Student: The target is an F5/8 type C domain-containing protein from Giardia, possibly just one domain of it: MAGPLLPCNFGVAENGARVVDFSSQYHHNSGVQNLVRQDPSVCWFTSVYAPLPQHVVVDMGQPVCLTRVGIFLHGENSQNPRRISFACGPDPACPEPLAEMDLPHRGGDHLCTLPSPRMARFVRYTILENFGGSGAYTTGLQLYGVPAQ

The starting design is a 92-residue minibinder: MPLTEEEKKKLKALIKEALQVIKDVAGEIEDIDVEEIADKILDKVTDVASAKLVAAFKLIDLIDNIVKDHPEKMPKKQGKKLYDKVLNIIFN

Modelled complex:
Amino acid sequence: MAGPLLPCNFGVAENGARVVDFSSQYHHNSGVQNLVRQDPSVCWFTSVYAPLPQHVVVDMGQPVCLTRVGIFLHGENSQNPRRISFACGPDPACPEPLAEMDLPHRGGDHLCTLPSPRMARFVRYTILENFGGSGAYTTGLQLYGVPAQ
Amino acid sequence: MPLTEEEKKKLKALIKEALQVIKDVAGEIEDIDVEEIADKILDKVTDVASAKLVAAFKLIDLIDNIVKDHPEKMPKKQGKKLYDKVLNIIFN
């Protein structure tokens, strides 16, 4: 009999994720689909001079019991997100607040452990503030959990 | 993975091409030493997989700072043209 399910990142296309809605993107090479590629050579970049907040909505492809949420950033620039939020739900409206994070000005993984597991199929990732740049980038989504039973 | 010397040389050439485009537009506003800035940007590149993204956003940050510091001489509309050119050079 198999052991307990290990959490995996349901924010990647390899595990069923796809972007179903978004506010803006700048260039075809930096489009929203890059958020779910788990590829450090690409990113989502918002339209320049578009006002914050900016968002994407991701369908994880199945109900997931989420335990950690966050993002990966490849660098340290004025286009880094400074404040982000996650919301979730059984449909793309994502009515349920999930997490809000103030980020340090640096690259790497930025994860928030949820106070309790949350079941969802859709997640809205929102950039609320940046560090003064003309837009905001995100290299990858990190939506860790296990499939809902 | 660190970049090979050949990969560094190729990336530096792209950075210098992008910096020359910026200098052609903004050289009267800011003193832009293409060689020196290219070396500084290359020093921030530590991994081959993210190398082009790191370089691109350092160049965008330079444009952002020029627009922020000199809004009357480098308006946002002119800055937008530079973002397009820089991204096309680095990624195409």

Where do they meet?

Tutor: Binder helices 3 and 4 lie against the target's loops. On helix 3, Leu53 and Phe57 cover a patch around target Cys43 and His74, while Asp61 and Asp64 make hydrogen bonds among target Ser78, Gln79 and Ser134. Helix 4 meets target Tyr26, His27, Val48 and Tyr49. All structures and effects on binding here are computed predictions, not measurements.

Student: Binder Leu53 rests against target Ser41, Val42, Cys43 and His74. What does p.Leu53Phe do?

Tutor: It is predicted to be deleterious relative to the parent sequence, meaning the best design so far. Phenylalanine keeps only target Cys43, and binder Phe57 and Asp61 lose target His74 and Ser78, respectively. The rigid ring probably fits poorly and shifts its neighbours.

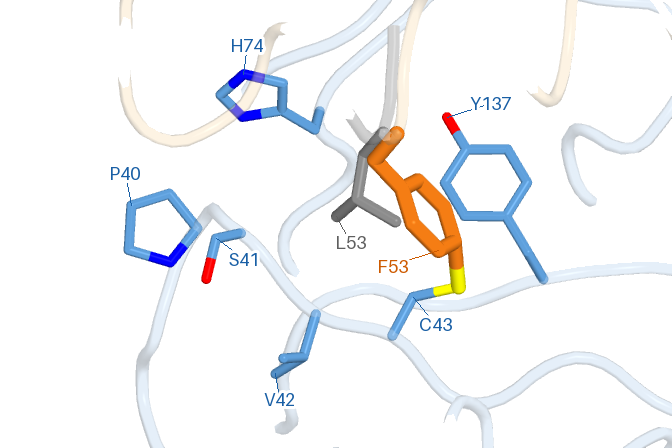
The p.Leu53Phe site, with the old side chain gray, the new one orange and target residues blue, including Ser41, Val42, Cys43 and His74. Throughout, dashed lines are the polar contacts of just the one model drawn; a bond that most other predictions lack is treated as absent in the text.

Student: On helix 4, Lys76 leans on target Tyr49. How does p.Lys76Gln fare?

Tutor: It is predicted to be beneficial, and this design becomes the parent sequence. Glutamine still lies against target Tyr49, while binder Asp64 loses its packing against target Ser134. The contacts do not explain the gain.

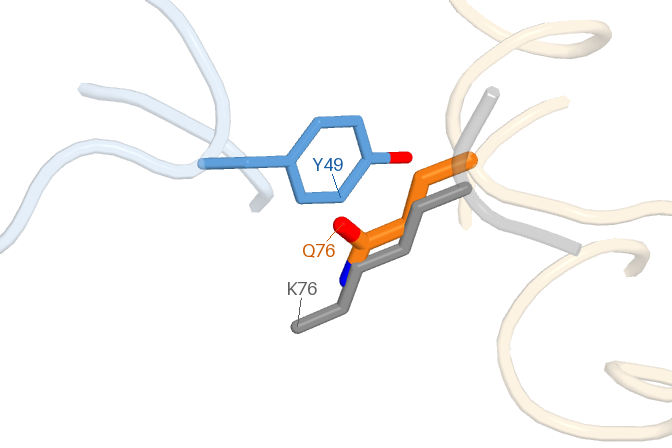
Mutation p.Lys76Gln beside target Tyr49.

Student: Back at binder Leu53, which spans target Ser41 through Cys43 and His74, what about p.Leu53Val?

Tutor: That is predicted to be harmful, so leucine stays. Valine keeps target Ser41 and Val42 and adds Tyr137, but loses Cys43 and His74. New hydrogen bonds, from binder Ala49 to target Ser41 and binder Asp61 to target Gln79, apparently cannot compensate. Leucine seems to fit better than either a larger or a smaller side chain.

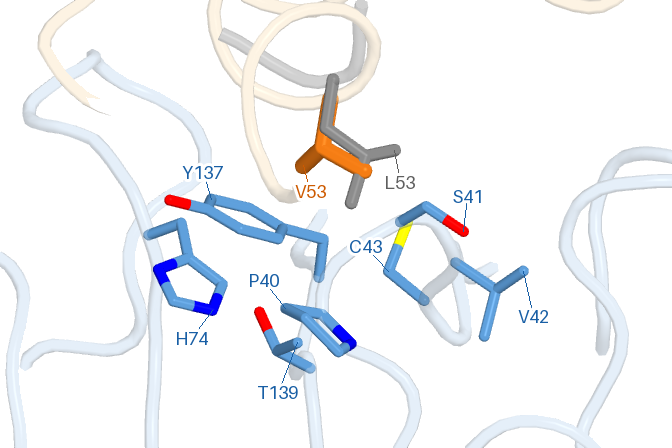
Mutation p.Leu53Val among target Ser41, Val42, Cys43, His74 and Tyr137.

Student: Phe91, near the binder's end on helix 4, only grazes target Ser41. What happens with p.Phe91Gln?

Tutor: The mutation is predicted to be helpful and joins the parent sequence. Glutamine has no lasting target contact, but binder Asp64 gains a hydrogen bond to target Tyr49, and binder Tyr83 reaches target Phe45. The benefit may be indirect, through how the helices settle.

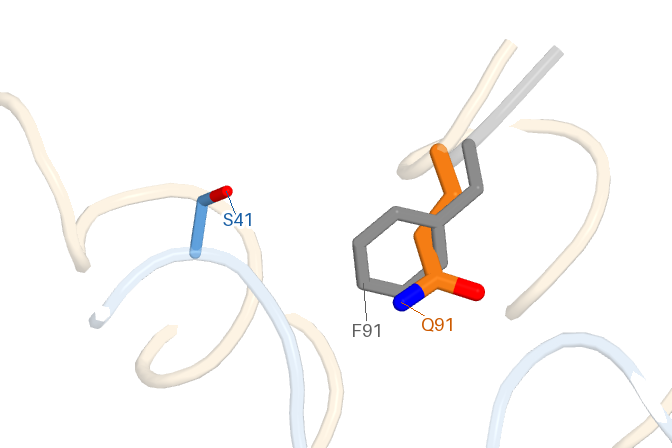
Mutation p.Phe91Gln with target Ser41.

Student: Asp64 on helix 3 now hydrogen-bonds to target Tyr49, Gln79 and Ser134, including the serine's backbone. And p.Asp64Arg?

Tutor: It is predicted to be strongly deleterious and is dropped. The binder can no longer be placed reliably, so there are no new contacts to read. A long, positive hydrogen-bond donor probably cannot replace a compact acceptor between these loops.

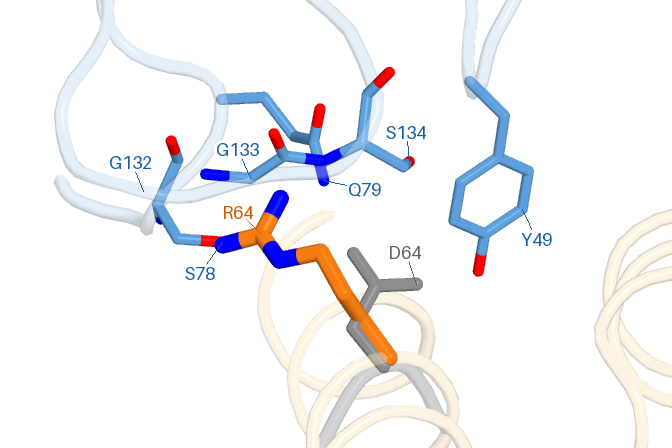
Mutation p.Asp64Arg laid onto the earlier design's pose, near target Tyr49, Gln79 and Ser134.

Student: Binder Gln76 sits against target Tyr49. How does p.Gln76Gly compare?

Tutor: Glycine is predicted to be harmful, so glutamine remains. It hardly reaches target Tyr49, although binder Val67 now meets that ring. Removing the side chain likely costs packing, and glycine also tends to destabilize helices.

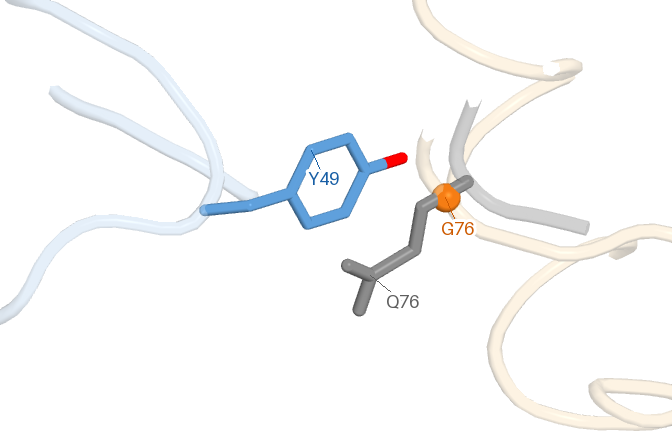
Mutation p.Gln76Gly next to target Tyr49.

Student: Asp69 on helix 3 has no persistent target contact. What comes of p.Asp69Asn?

Tutor: This one is predicted to be neutral, and the parent sequence stands. Asparagine finds no regular partner either, suggesting that this charge matters little to the interface.

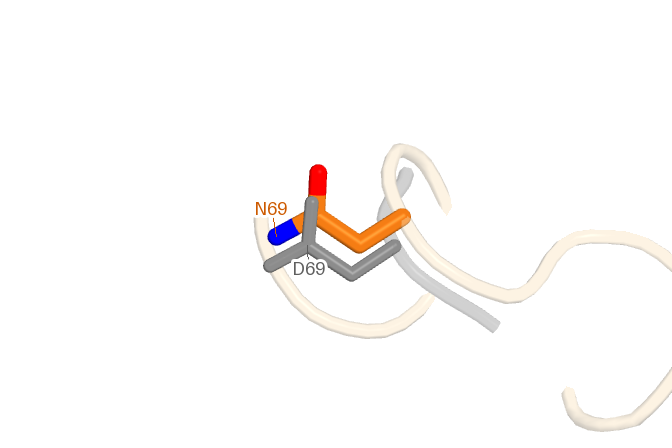
Mutation p.Asp69Asn, with no target residue close enough to draw.

Student: Lys58, also on helix 3, hydrogen-bonds to the backbone of target Glu76. What about p.Lys58Leu?

Tutor: It is predicted to be harmless, but is not carried forward. Leucine cannot make that bond and only brushes target Glu76 and Asn77, while binder Lys80 trades target Tyr49 for Tyr26. The lost bond seems dispensable, perhaps because water competes for it.

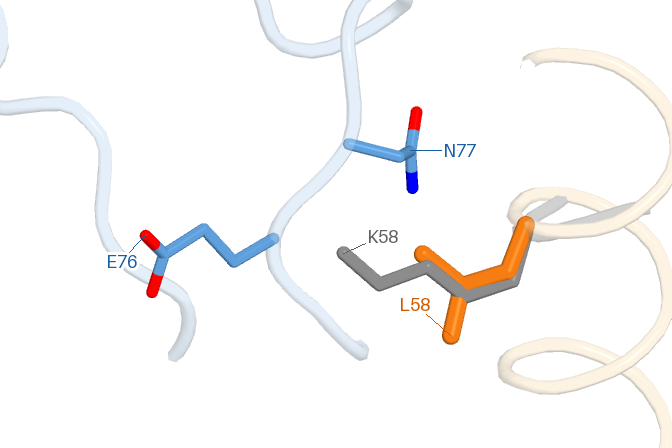
Mutation p.Lys58Leu near target Glu76 and Asn77.

Student: Binder Phe57 nestles among target Cys43, Phe45, His74, Asn77, Gln79 and Tyr137. How does p.Phe57Met do?

Tutor: Methionine is predicted to be deleterious and is set aside. It retains target Asn77, Gln79 and Tyr137 but loses the rest. Binder Ser50 and Ile60 gain contacts, yet binder Leu53 lets go of target Val42 and His74. A flexible chain probably fills this hollow less well than a flat aromatic ring.

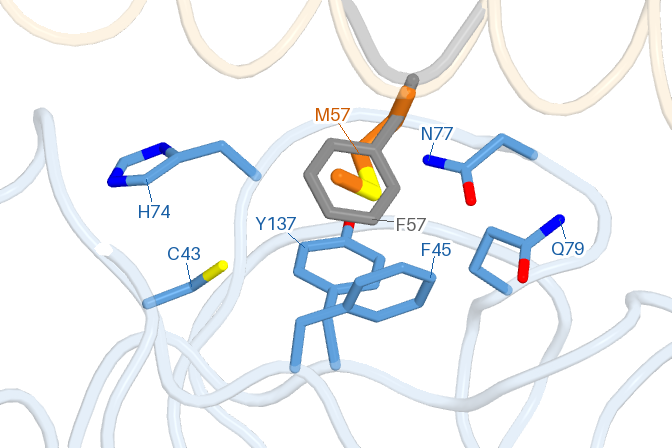
Mutation p.Phe57Met among target Cys43, Phe45, His74, Asn77, Gln79 and Tyr137.

Student: Val54 on helix 3 touches target His74. What is the effect of p.Val54Ser?

Tutor: The effect is predicted to be neutral, so valine stays. Serine hydrogen-bonds to that histidine's backbone, while binder Asp64 loses its bonds to the side chains of target Gln79 and Ser134. The gain and losses may cancel.

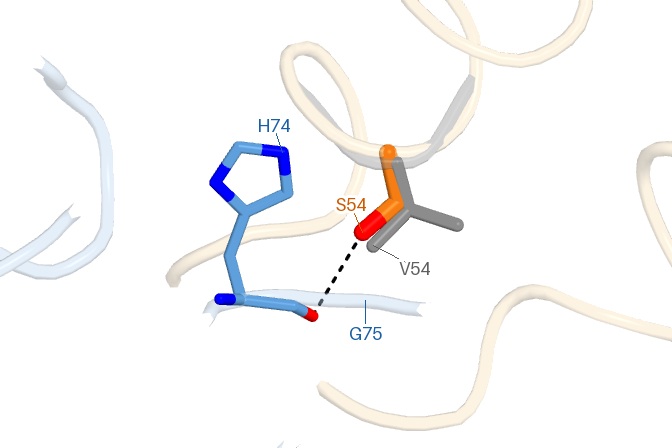
Mutation p.Val54Ser beside target His74 and Gly75.

Student: Leu87 on helix 4 lies against target Tyr26. And p.Leu87His?

Tutor: Histidine is predicted to be harmless, though it is not adopted. It makes no stable target contact. Elsewhere, binder Asp61 bonds to target Gln79, and binder Tyr83 leaves target Phe45 and takes over from binder Asp64 in bonding to target Tyr49. The leucine contact appears nonessential.

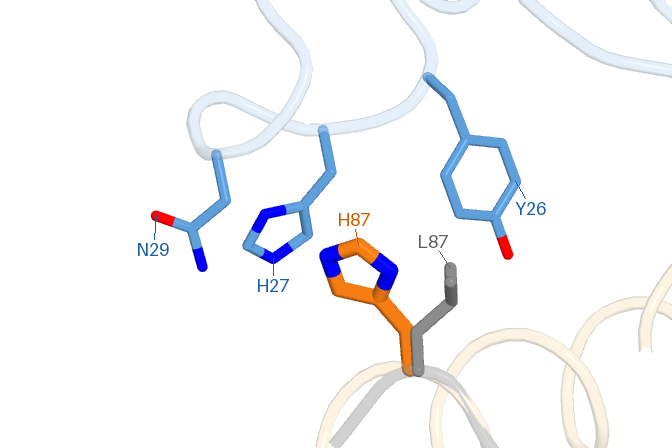
Mutation p.Leu87His with target Tyr26, His27 and Asn29.

Student: Tyr83 on helix 4 contacts target Tyr26, Phe45 and Val48 and hydrogen-bonds to Ser134. What does p.Tyr83Ile give?

Tutor: It is predicted to be neutral, leaving the parent sequence unchanged. Isoleucine keeps only target Tyr26, while binder Asp64 and Asp84 settle against target Ser134 and Tyr26, respectively. The ring may contribute less than its contacts suggest.

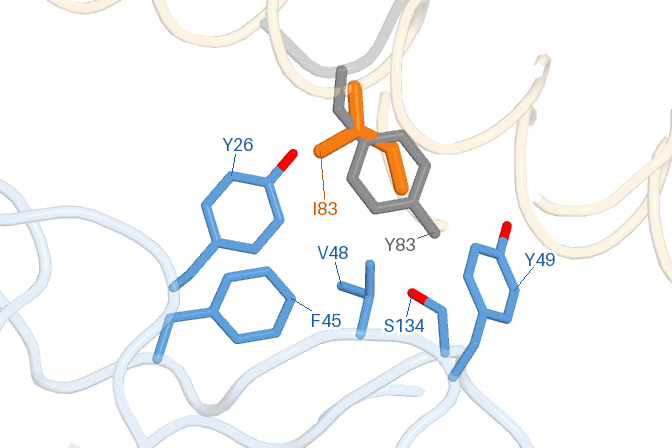
Mutation p.Tyr83Ile among target Tyr26, Phe45, Val48, Tyr49 and Ser134.

Student: From that same binder tyrosine, with the same contacts, what about p.Tyr83Lys?

Tutor: Lysine is predicted to be beneficial and enters the parent sequence. It hydrogen-bonds to target Tyr49 and Ser134, while binder Asp64 and Lys80 release that tyrosine. Binder Ile60 now meets target Phe45 and Gln79, and binder Asp61 bonds to target Gln79. A slender chain with a donor at its tip may reach hydroxyls that isoleucine cannot, while leaving helix 3 more room than tyrosine does.

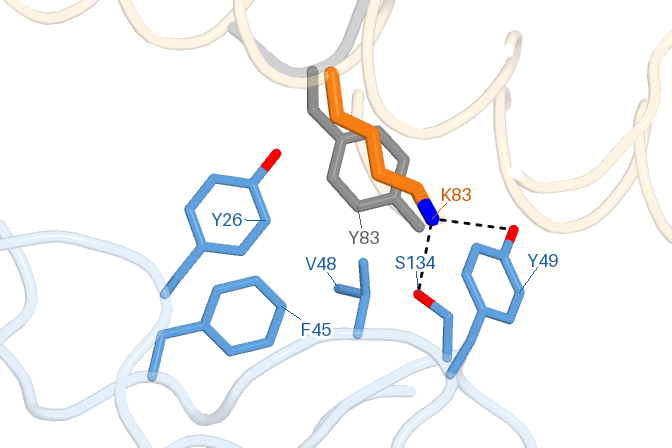
Mutation p.Tyr83Lys among target Tyr26, Phe45, Val48, Tyr49 and Ser134.

Student: Binder Gln76 still rests on target Tyr49. How does p.Gln76Val fare?

Tutor: The swap is predicted to be neutral, and glutamine is retained. Valine covers the same ring. Taken with lysine and glycine, this suggests a preference for an uncharged side chain large enough to reach it.

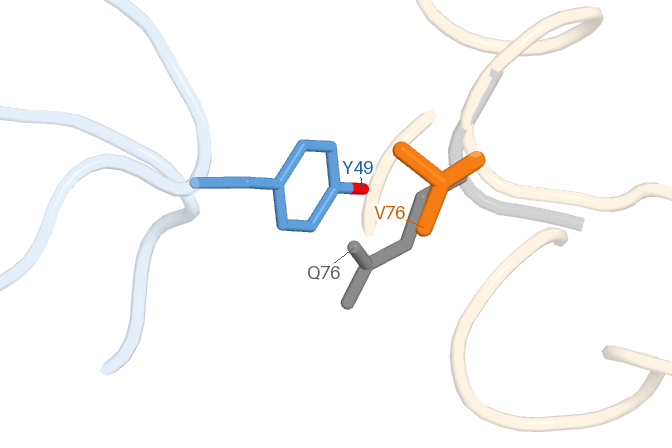
Mutation p.Gln76Val beside target Tyr49.

Student: Binder Phe57 still occupies the hollow lined by target Cys43, Phe45, His74, Asn77, Gln79 and Tyr137. What does p.Phe57Val do?

Tutor: It is predicted to be very harmful and is not kept. No trustworthy arrangement of the complex emerges. Valine is probably too short for a space that methionine can partly fill.

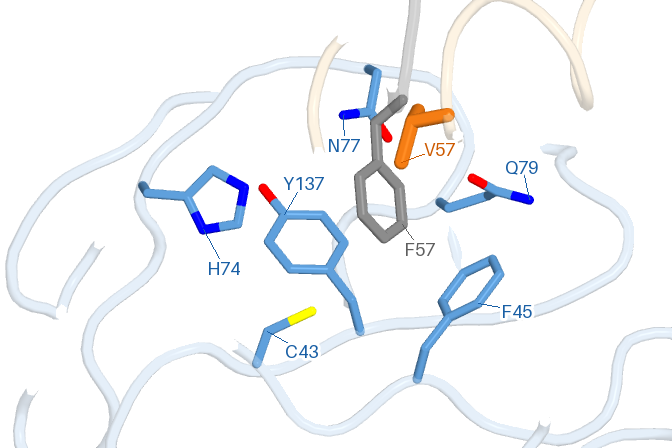
Mutation p.Phe57Val with target Cys43, Phe45, His74, Asn77, Gln79 and Tyr137.

Student: Which design ranks highest overall?

Tutor: The one carrying p.Lys76Gln/p.Tyr83Lys/p.Phe91Gln. Together these are predicted to be strongly beneficial relative to the start, and the interface is modelled with confidence. Its sequence is: MPLTEEEKKKLKALIKEALQVIKDVAGEIEDIDVEEIADKILDKVTDVASAKLVAAFKLIDLIDNIVKDHPEKMPQKQGKKLKDKVLNIIQN

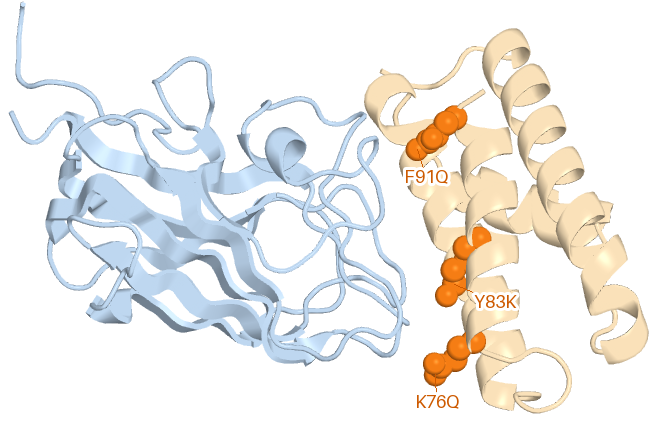
The whole final complex, with the target pale blue, the binder pale orange and side chains that differ from the start as orange spheres.

Student: So what does this target want from a binder?

Tutor: On helix 3, the predictions favor leucine at 53 against target Val42, Cys43 and His74, an aromatic phenylalanine at 57 beside target Phe45 and Tyr137, and a compact acceptor, aspartate, at 64 facing target Gln79 and Ser134. On helix 4, they favor glutamine or valine at 76 against target Tyr49, lysine at 83 bonding to target Tyr49 and Ser134, and glutamine over phenylalanine at the peripheral position 91.

Binder positions 54, 58, 69 and 87 each tolerate the one substitution tried. The predictions argue against resizing binder Leu53, shrinking Phe57, putting arginine at 64 or leaving position 76 without a side chain.